A nanobody against a bacterial phospholipase C/D domain-containing protein

We start with a nanobody of 126 residues, modelled against a largely helical face of its target, a bacterial phospholipase C/D domain-containing protein.

Here is the target: MTMAGTMIHLVIAVRIAENIKKNGYKIRLADGSNIHFDKNMFIAGNICPDGIMERKNYERNMKLHTHFRDGIPDGDFGKNGTIKLFEKRMADFWREHCEDERVASGLYLGYITHMMTDKRFILYERPKYFQNISKIGLTERDRETFVYFNKDTDLVDFKLVKEMPELSEAEKILRETRDYYIKNMITKEELDKSRRWIIKYFFEEKHIEENSKFLDYNSILKFCGDTVNYILDRLKNESYLDA

And here is the starting binder: EVQLVESGGGVVQPGGSLRLSCAASGFTSGFYIMYWYRQAAGIERELIASIYFPGLTQYVKSVKGRFTISRDNSENTMYLQMNSLRAEDTGLYYCAKREVPDGDDYSSRRHTKKYWGQGTLVTVSS

Computed backbone of the complex, before any changes:
């Protein structure tokens, strides 16, 4: 799957969370009631969908499932009908977890935010990547295309960790925020392993430093800003926030 | 059983060359990334070079231009050609290997096991 890297999600999530706190917005649940917005739980929610990768006997279809993409490979996303189905599944998830979010105070809103970021990445950044790598003759049929994508995604994430103060904040929140789960989807143990892996891999391990080759860093910086605005507008206009 | 065995370490003068080898056995067919790490006395093991496939390699700044990582898939062997050696290159050199699952999720680094060799010692001294 060619989706946004973990540090991209966290930069966007921290910026959204700070806006919500600054404006005093509350979470508007599917039943119309308002609850307190917990920034730490919201940030935790933004890393939950990929936590399924810690599951014993993990298979790629499990990640499609946690990303509301059952039967929708990356190459099909954006064709007529696939976006509507994805959006319906996201709305169903929000309604089904109304009571869970009442307890978790931002975890499920963070989950939703991850989905909105990935939607935008697939529609706006993924095509740029394929255009760039096609210049060396690689296409979606080549394994090397996805090896380069993974490497470039890491290089962008490593550079974001060095440059974006939001990621120092995210690291602190990830270390302090524990003992959560996505009911009937991802266990507490899987999310704890995922959280520990993210901390170790992105904030503690040393990595080779170089610029990404086909996933443009400056394009990603613009994407983050545009996506924050898009998601804030959506959360307010689609009744996820009492704004 | 999977096994990585490094060889080719030794004592060499500054400015000299060595070629390290890493022989892999027991691995299933698949797509693997291979690495060289080094560990100087009193320092944590550091990644110095990686190879994804023949056209895609990475190097830390301190070895770039002097070291070349390569692999011979028919012999299941990886190499590190080390030229213009310096005293600070002294250390224990490890190879490592990590599977990238075919067709599933090319970003799934967290659920793939990294395998390690036992190391080969390189000493650069007059």
């Amino acid at each position: 799957m060619t989706m946004a890297g973990t540090m991209i999600h966290l930069v966007i999530a921290v910026r959204i969370a700070e806006n919500i706190k600054k404006n005093g917005y509350k979470i508007r649940l599917a039943d119309g009631s308002n609850i307190h917005f917990d920034k730490n739980m919201f940030i935790a929610g933004n890393i939950c969908p990929d936590g399924i990768m810690e599951r014993k006997n993990y298979e790629r279809n499990m990640k499609l499932h946690t990303h509301f993409r059952d039967g929708i490979p990356d190459g099909d996303f954006g064709k007529n009908g696939t976006i509507k189905l994805f959006e319906k599944r996201m709305a169903d998830f929000w309604r089904e977890h109304c009571e869970d979010e009442r307890v978790a105070s931002g975890l499920y809103l963070g989950y939703i935010t991850h989905m909105m970021t990935d939607k935008r990445f697939i529609l706006y950044e993924r095509p740029k990547y394929f255009q760039n790598i096609s210049k060396i003759g690689l296409t979606e049929r080549d394994r090397e295309t996805f090896v380069y994508f993974n490497k470039d995604t890491d290089l962008v994430d490593f550079k974001l960790v060095k440059e974006m103060p939001e990621l120092s904040e995210a690291e602190k929140i990830l270390r302090e925020t524990r003992d959560y789960y996505i009911k009937n989807m991802i266990t507490k143990e899987e999310l704890d392993k995922s959280r520990r892996w993210i901390i170790k891999y992105f904030f503690e391990e040393k990595h080779i430093e170089e610029n990404s080759k086909f996933l443009d860093y400056n394009s990603i910086l613009k994407f983050c800003g545009d996506t924050v605005n898009y998601i804030l507008d959506r959360l307010k206009n689609e009744s996820y926030l009492d704004a | 059983e999977v096994q990585l065995v490094e060889s080719g370490g030794g004592v060499v003068q500054p400015g000299g060359s060595l070629r390290l080898s890493c022989a892999a056995s027991g691995f299933t067919s698949g797509f693997y990334i291979m690495y060289w790490y080094r560990q100087a006395a009193g320092i944590e093991r550091e990644l110095i070079a990686s190879i994804y496939f023949p056209g895609l390699t990475q190097y830390v700044k301190s070895v770039k231009g002097r070291f070349t990582i390569s692999r011979d898939n028919s012999e299941n062997t990886m190499y590190l050609q080390m030229n213009s050696l310096r005293a600070e290159d002294t250390g224990l050199y490890y190879c490592a290997k990590r599977e990238v699952p075919d067709g599933d999720d090319y970003s799934s680094r967290r659920h793939t096991k990294k395998y390690w060799g036992q190391g080969t010692l390189v000493t650069v001294s007059s």

Residues are numbered sequentially along each chain, without an antibody scheme. The binder's F31 in CDR1, with Y52, F53 and L56 in CDR2, covers the target helix from R143 to K151. Its L47 and Q58 meet target I208, while CDR3 reaches across to target M53, K63 and W197. Nothing here is measured: the structures are computed, and each effect on binding reflects a prediction model's judgment of the interface.

Each candidate is made from the best design so far, which we call the parent. We begin with D104R in CDR3, which is predicted to boost binding. The aspartate only grazes target R60. The arginine lies against target F146 and hydrogen bonds to the backbone of E140, while its own backbone pairs with that of M1. These anchors seem to outweigh the contacts that binder Y106 gives up, and the edit is carried forward.

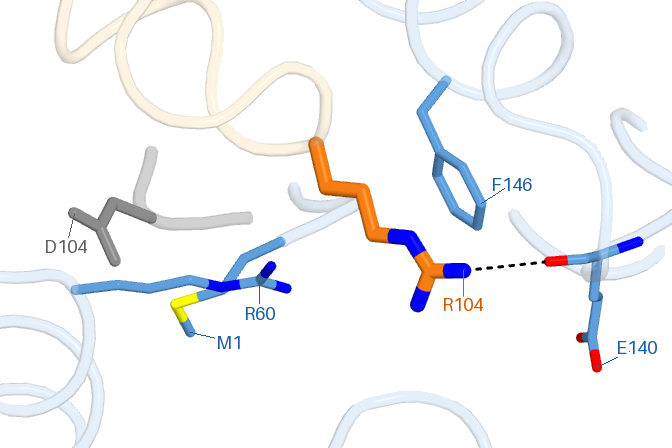
D104R near target M1, R60, E140 and F146, with the old side chain gray, the new one orange and target residues blue. Each close-up shows one of several predicted models, with close polar atoms joined by dashes; only those that persist from model to model count as bonds in the text.

L56D, in CDR2, is predicted to diminish binding. The leucine rests on target Y148 and K151; the aspartate keeps Y148 and forms salt bridges with K151 and K213. Charge pairing may not repay the loss of nonpolar cover, and several CDR3 contacts disappear too. We keep leucine.

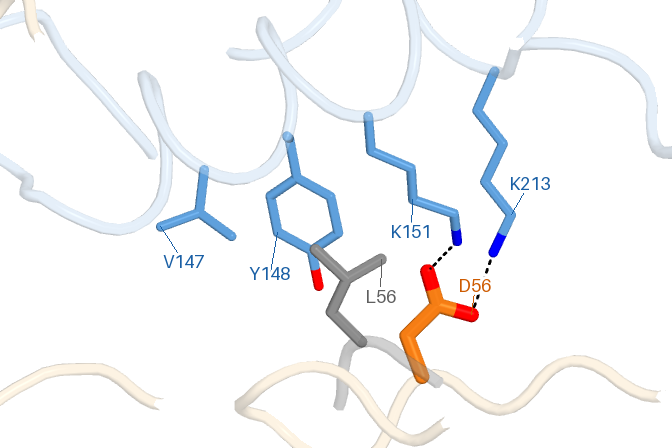
L56D beside target Y148, K151 and K213.

With F31L+F53Y+Y59G, predicted binding diminishes sharply. In the parent, the two phenylalanines cover target R143, E144, V147 and Y148. This candidate cannot be placed reliably on the target, so we cannot trace the loss to particular contacts, and the parent stands.

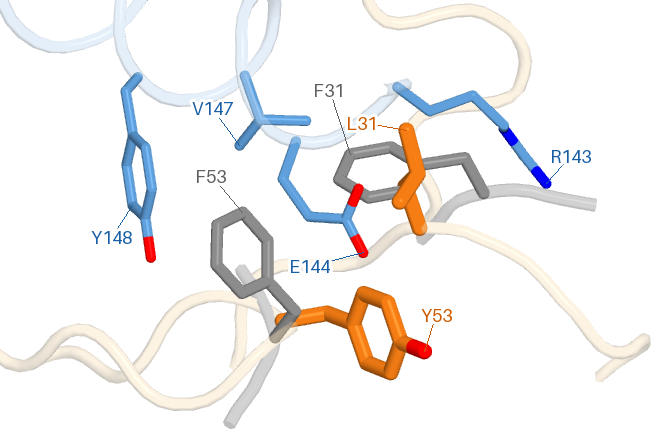
F53Y and F31L with target R143, E144, V147 and Y148.

S107D, in CDR3, is expected to diminish binding. Both side chains touch target M53, and elsewhere binder Q58 loses target E210. The contacts explain little, though an unpartnered charge could be costly. Serine stays.

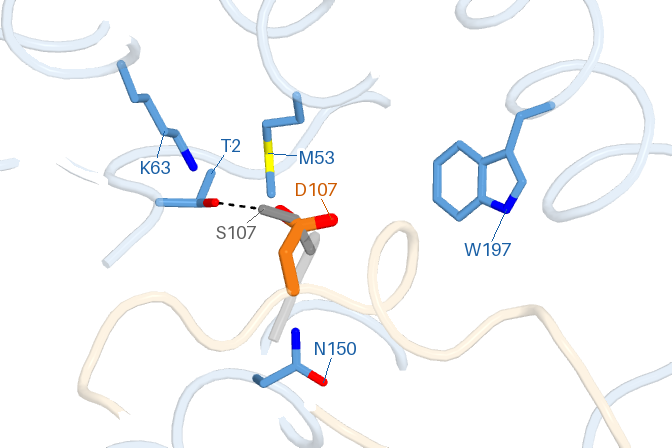
S107D among target M53, K63, N150 and W197.

Next comes G30Y+L56N+Y106F, predicted to diminish binding greatly. The new tyrosine finds no lasting partner, and F106 still meets target N150. N56 hydrogen bonds to target K151 but leaves Y148, and binder R104 loses its bond to target E140. Blame cannot be divided, and all three edits are dropped.

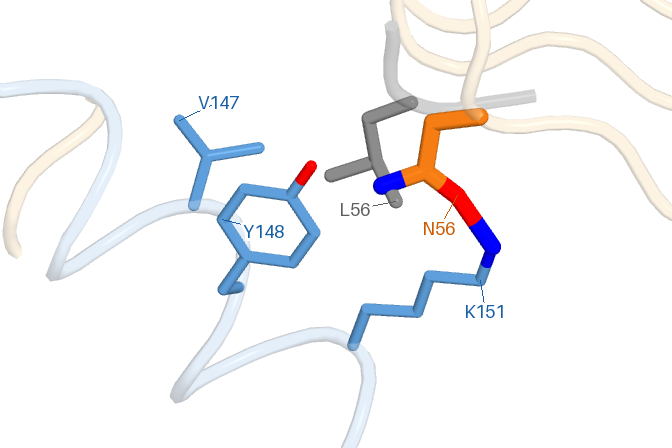
L56N with target V147, Y148 and K151.

F31Y+Q58S+H111Q is predicted to boost binding. Where Q58 simply leans on target K151 and E210, serine hydrogen bonds to both, still touching I208. Q111 trades contact with target E54 for a hydrogen bond to the M53 backbone, and Y31 keeps target R143 but loses V147. The added hydrogen bonds plausibly help, though no edit is isolated. This becomes the parent.

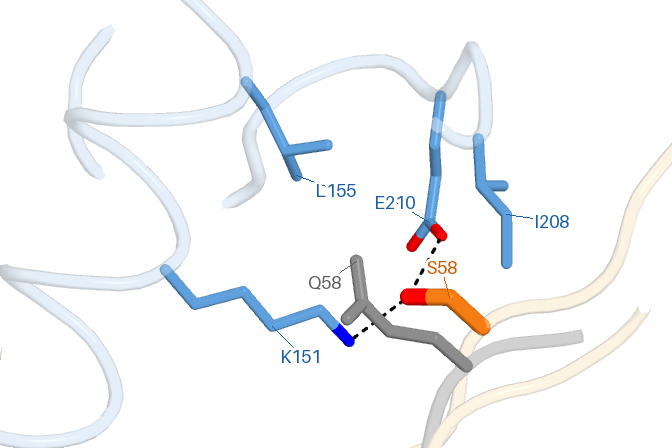
Q58S with target K151, I208 and E210.

For G103V, in CDR3, the prediction is a boost in binding. Glycine hardly reaches target F146 and V147. Valine sits against both and R143, and its backbone hydrogen bonds to target N150. It probably fills a nonpolar gap and may also steady the loop, so V103 joins the parent.

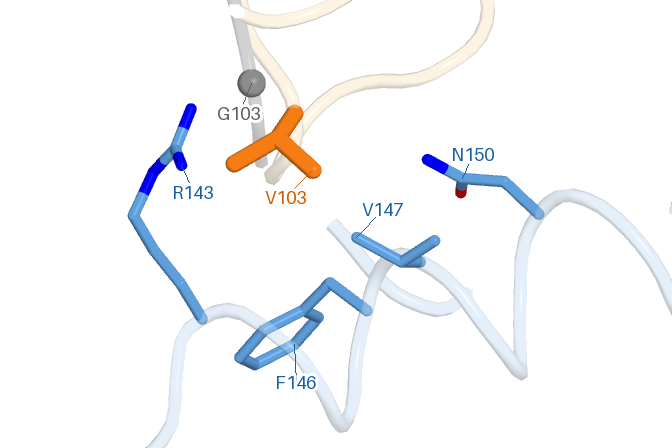
G103V with target R143, F146, V147 and N150.

Y31M+Y52F+Y106R diminishes predicted binding. Both Y52 and Y106 hydrogen bond to target D154 in the parent. R106 forms salt bridges with target D154 and D157, but F52 lacks the hydroxyl and leaves D154 and K151 for V147. M31 touches target R143 and V147. The gains apparently fall short of the losses, and the tyrosines stay.

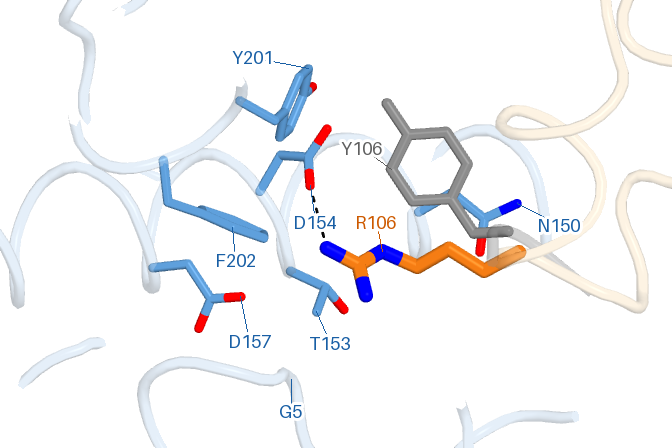
Y106R near target N150, T153, D154 and D157.

Y52D+Y59S+Q111Y is predicted to diminish binding severely. The short D52 loses target K151 and D154 and only brushes V147, while position 59 remains peripheral. Y111 lies on target M53 and Y58 without glutamine's bond to the backbone. Either loss could matter, and we keep the parent.

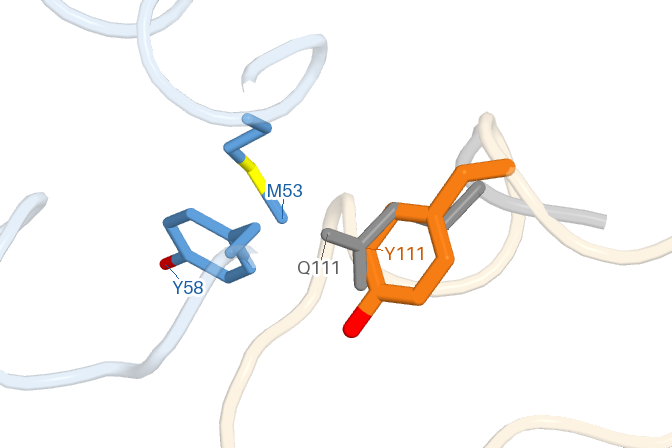
Q111Y beside target M53 and Y58.

With L56I+Y59F+D102W, computed binding diminishes steeply. Isoleucine keeps leucine's partners, target V147, Y148 and K151, and F59 stays at the fringe. W102 exchanges a salt bridge with target R60 for contact with Y58. That broken bridge is a reasonable suspect, but is not tested alone. The candidate is set aside.

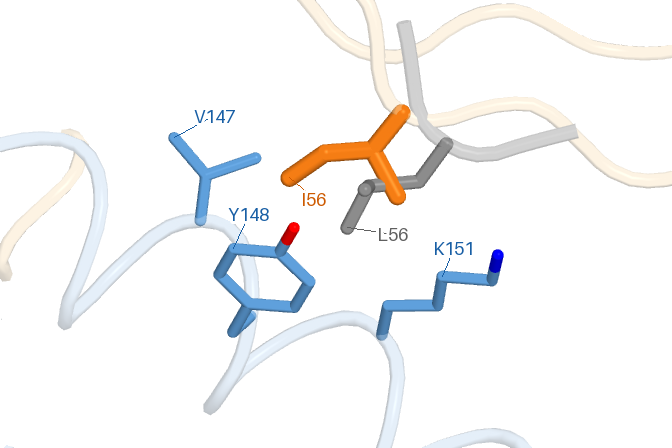
L56I against target V147, Y148 and K151.

S108A, in CDR3, is predicted to diminish binding. Either residue merely skims target M53, so the local contacts give no explanation. Binder R98 loses target Y201 and E205, which might reflect a change in the loop. We retain serine.

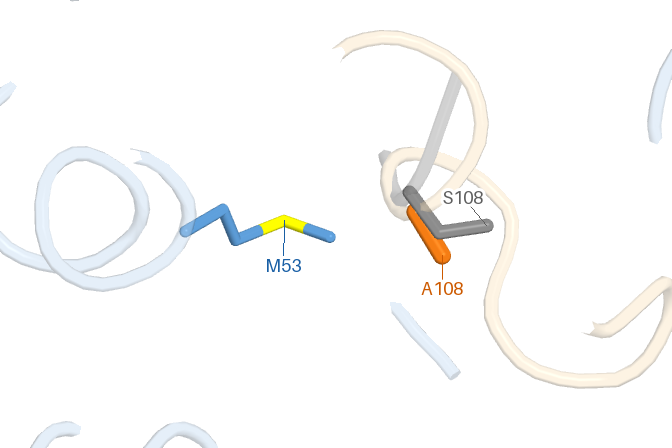
S108A next to target M53.

L56T+R98T+S107R is expected to diminish binding. S107 touches target M53 and hydrogen bonds to K63; arginine instead reaches T6, W197 and F202 and pairs with D154 and D157. Meanwhile binder R109 loses its hold on target W197 and Y201, perhaps crowded out. T56 gives up target V147 while bonding to K151, and T98 has no stable partner. The parent is unchanged.

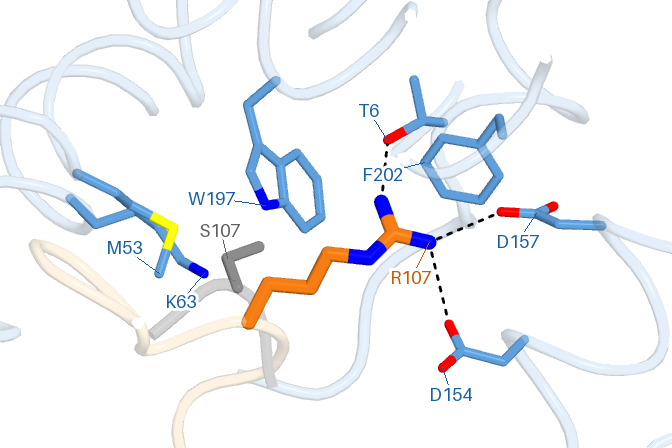
S107R among target T6, M53, K63, D154, D157, W197 and F202.

For S107E+R109Y+Q111W, the model predicts diminished binding. E107 hydrogen bonds to target T6 but lies near the acidic D50 and D157, and Y109 replaces a salt bridge to target D154 with a hydrogen bond. W111 spreads over target M53, E54, W197 and I198. Charge repulsion may outweigh that added surface, and none of these edits is kept.

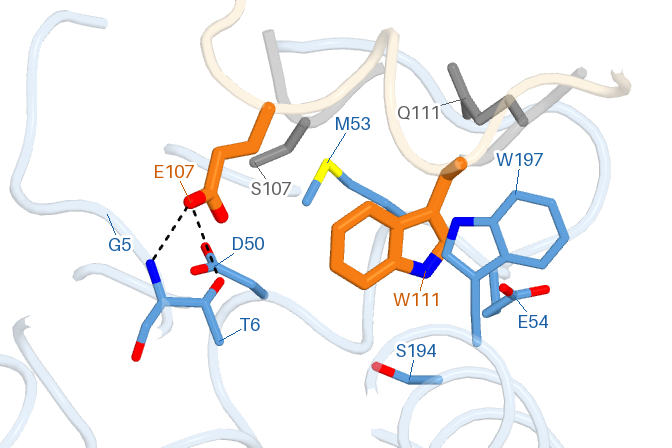
Q111W and S107E with target T6, D50, M53, E54 and W197.

Y32W, in CDR1, leaves predicted binding about the same. Neither ring makes persistent contact with the target, which fits the result, although some contacts rearrange elsewhere. Tyrosine remains.

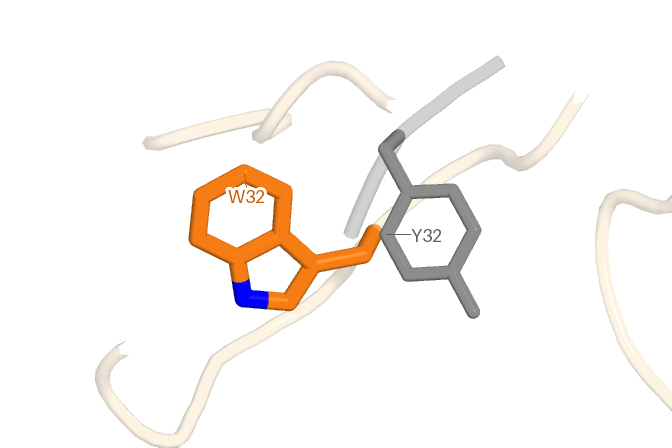
Y32W, with no target residue close enough to draw.

Y31W+P54R+R104L is predicted to diminish binding markedly. W31 moves from target V147 to R143, and R54 leaves V147 for a salt bridge with target E144. L104 retains target M1 and F146, but its side chain cannot hydrogen bond to the E140 backbone. The whole binder also shifts, so that bond is only one possible cause. We stay with the parent.

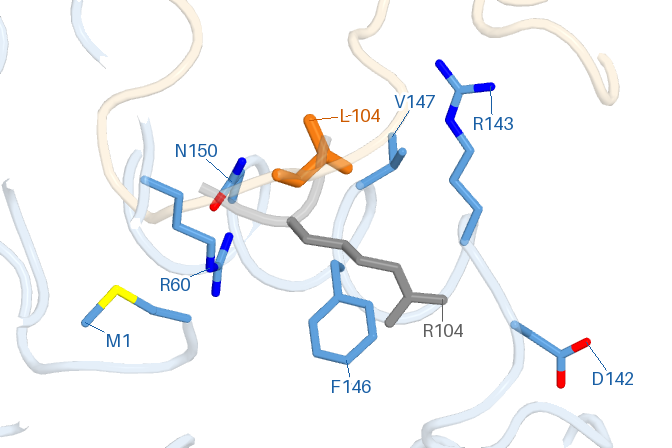
R104L near target M1, R60, F146 and V147.

S50I+R98L+D105L is predicted to boost binding. I50 settles against target I208, which serine scarcely reaches. L105 exchanges a salt bridge with target K63 for contact with M53, Y58 and K63 itself. L98 loses arginine's contacts with target Y201 and E205. Better nonpolar coverage plausibly outweighs the lost charge pairs, although the edits cannot be separated. All three are kept.

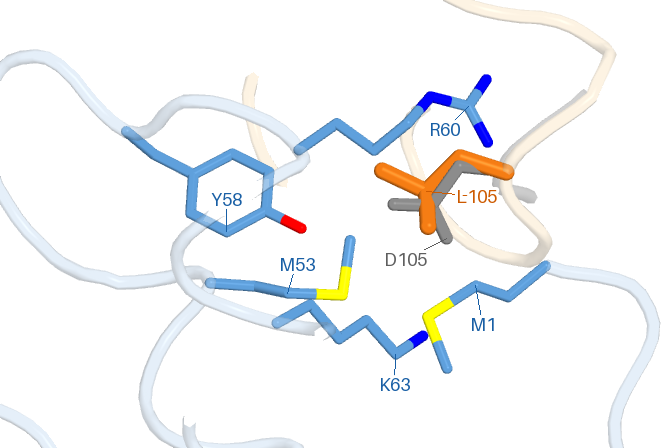
D105L with target M53, Y58 and K63.

The best design overall is therefore F31Y+S50I+Q58S+R98L+G103V+D104R+D105L+H111Q. Together these edits are predicted to boost binding greatly over the start, and the interface is modelled with confidence.

Its sequence is: EVQLVESGGGVVQPGGSLRLSCAASGFTSGYYIMYWYRQAAGIERELIAIIYFPGLTSYVKSVKGRFTISRDNSENTMYLQMNSLRAEDTGLYYCAKLEVPDVRLYSSRRQTKKYWGQGTLVTVSS

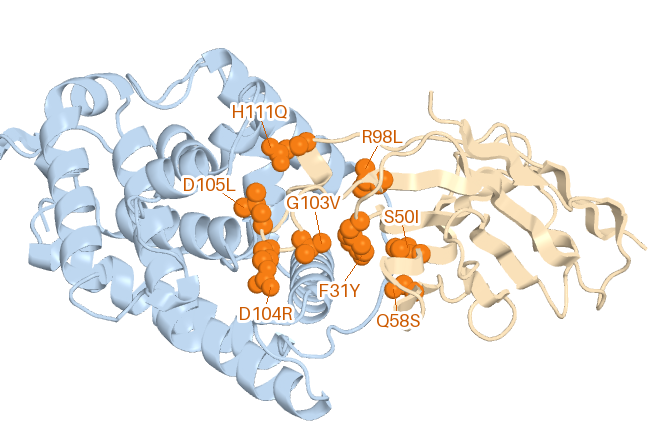
The final complex, with the target pale blue, the binder pale orange and side chains that differ from the start as orange spheres.

So what does this target want? The predictions favor nonpolar and aromatic cover along the target helix from R143 to K151, supplied by binder Y31, Y52, F53, L56 and V103. The clearest evidence, from single edits, supports a small branched side chain at 103 and an arginine at 104 that reaches the target's E140 backbone.

With support only from combined edits, they also favor hydrophobic residues at binder 50, facing target I208, and 105, facing target M53 and Y58. The same holds for hydrogen bonding side chains at binder 58, facing target K151 and E210, and 111, facing the M53 backbone. The best design also retains polar anchors: binder D102 to target R60, binder Y106 and R109 to target D154, and binder R110 to target E54.

The predictions argue against aspartate at binder 56 or 107 and alanine at 108. Every other replacement of L56 or S107, and each of Y52, Y59 or Y106, also fares worse, though always alongside other edits. Extra salt bridges are no guarantee here: the predictions favor filling nonpolar gaps while preserving the hydrogen bonds to the target's backbone.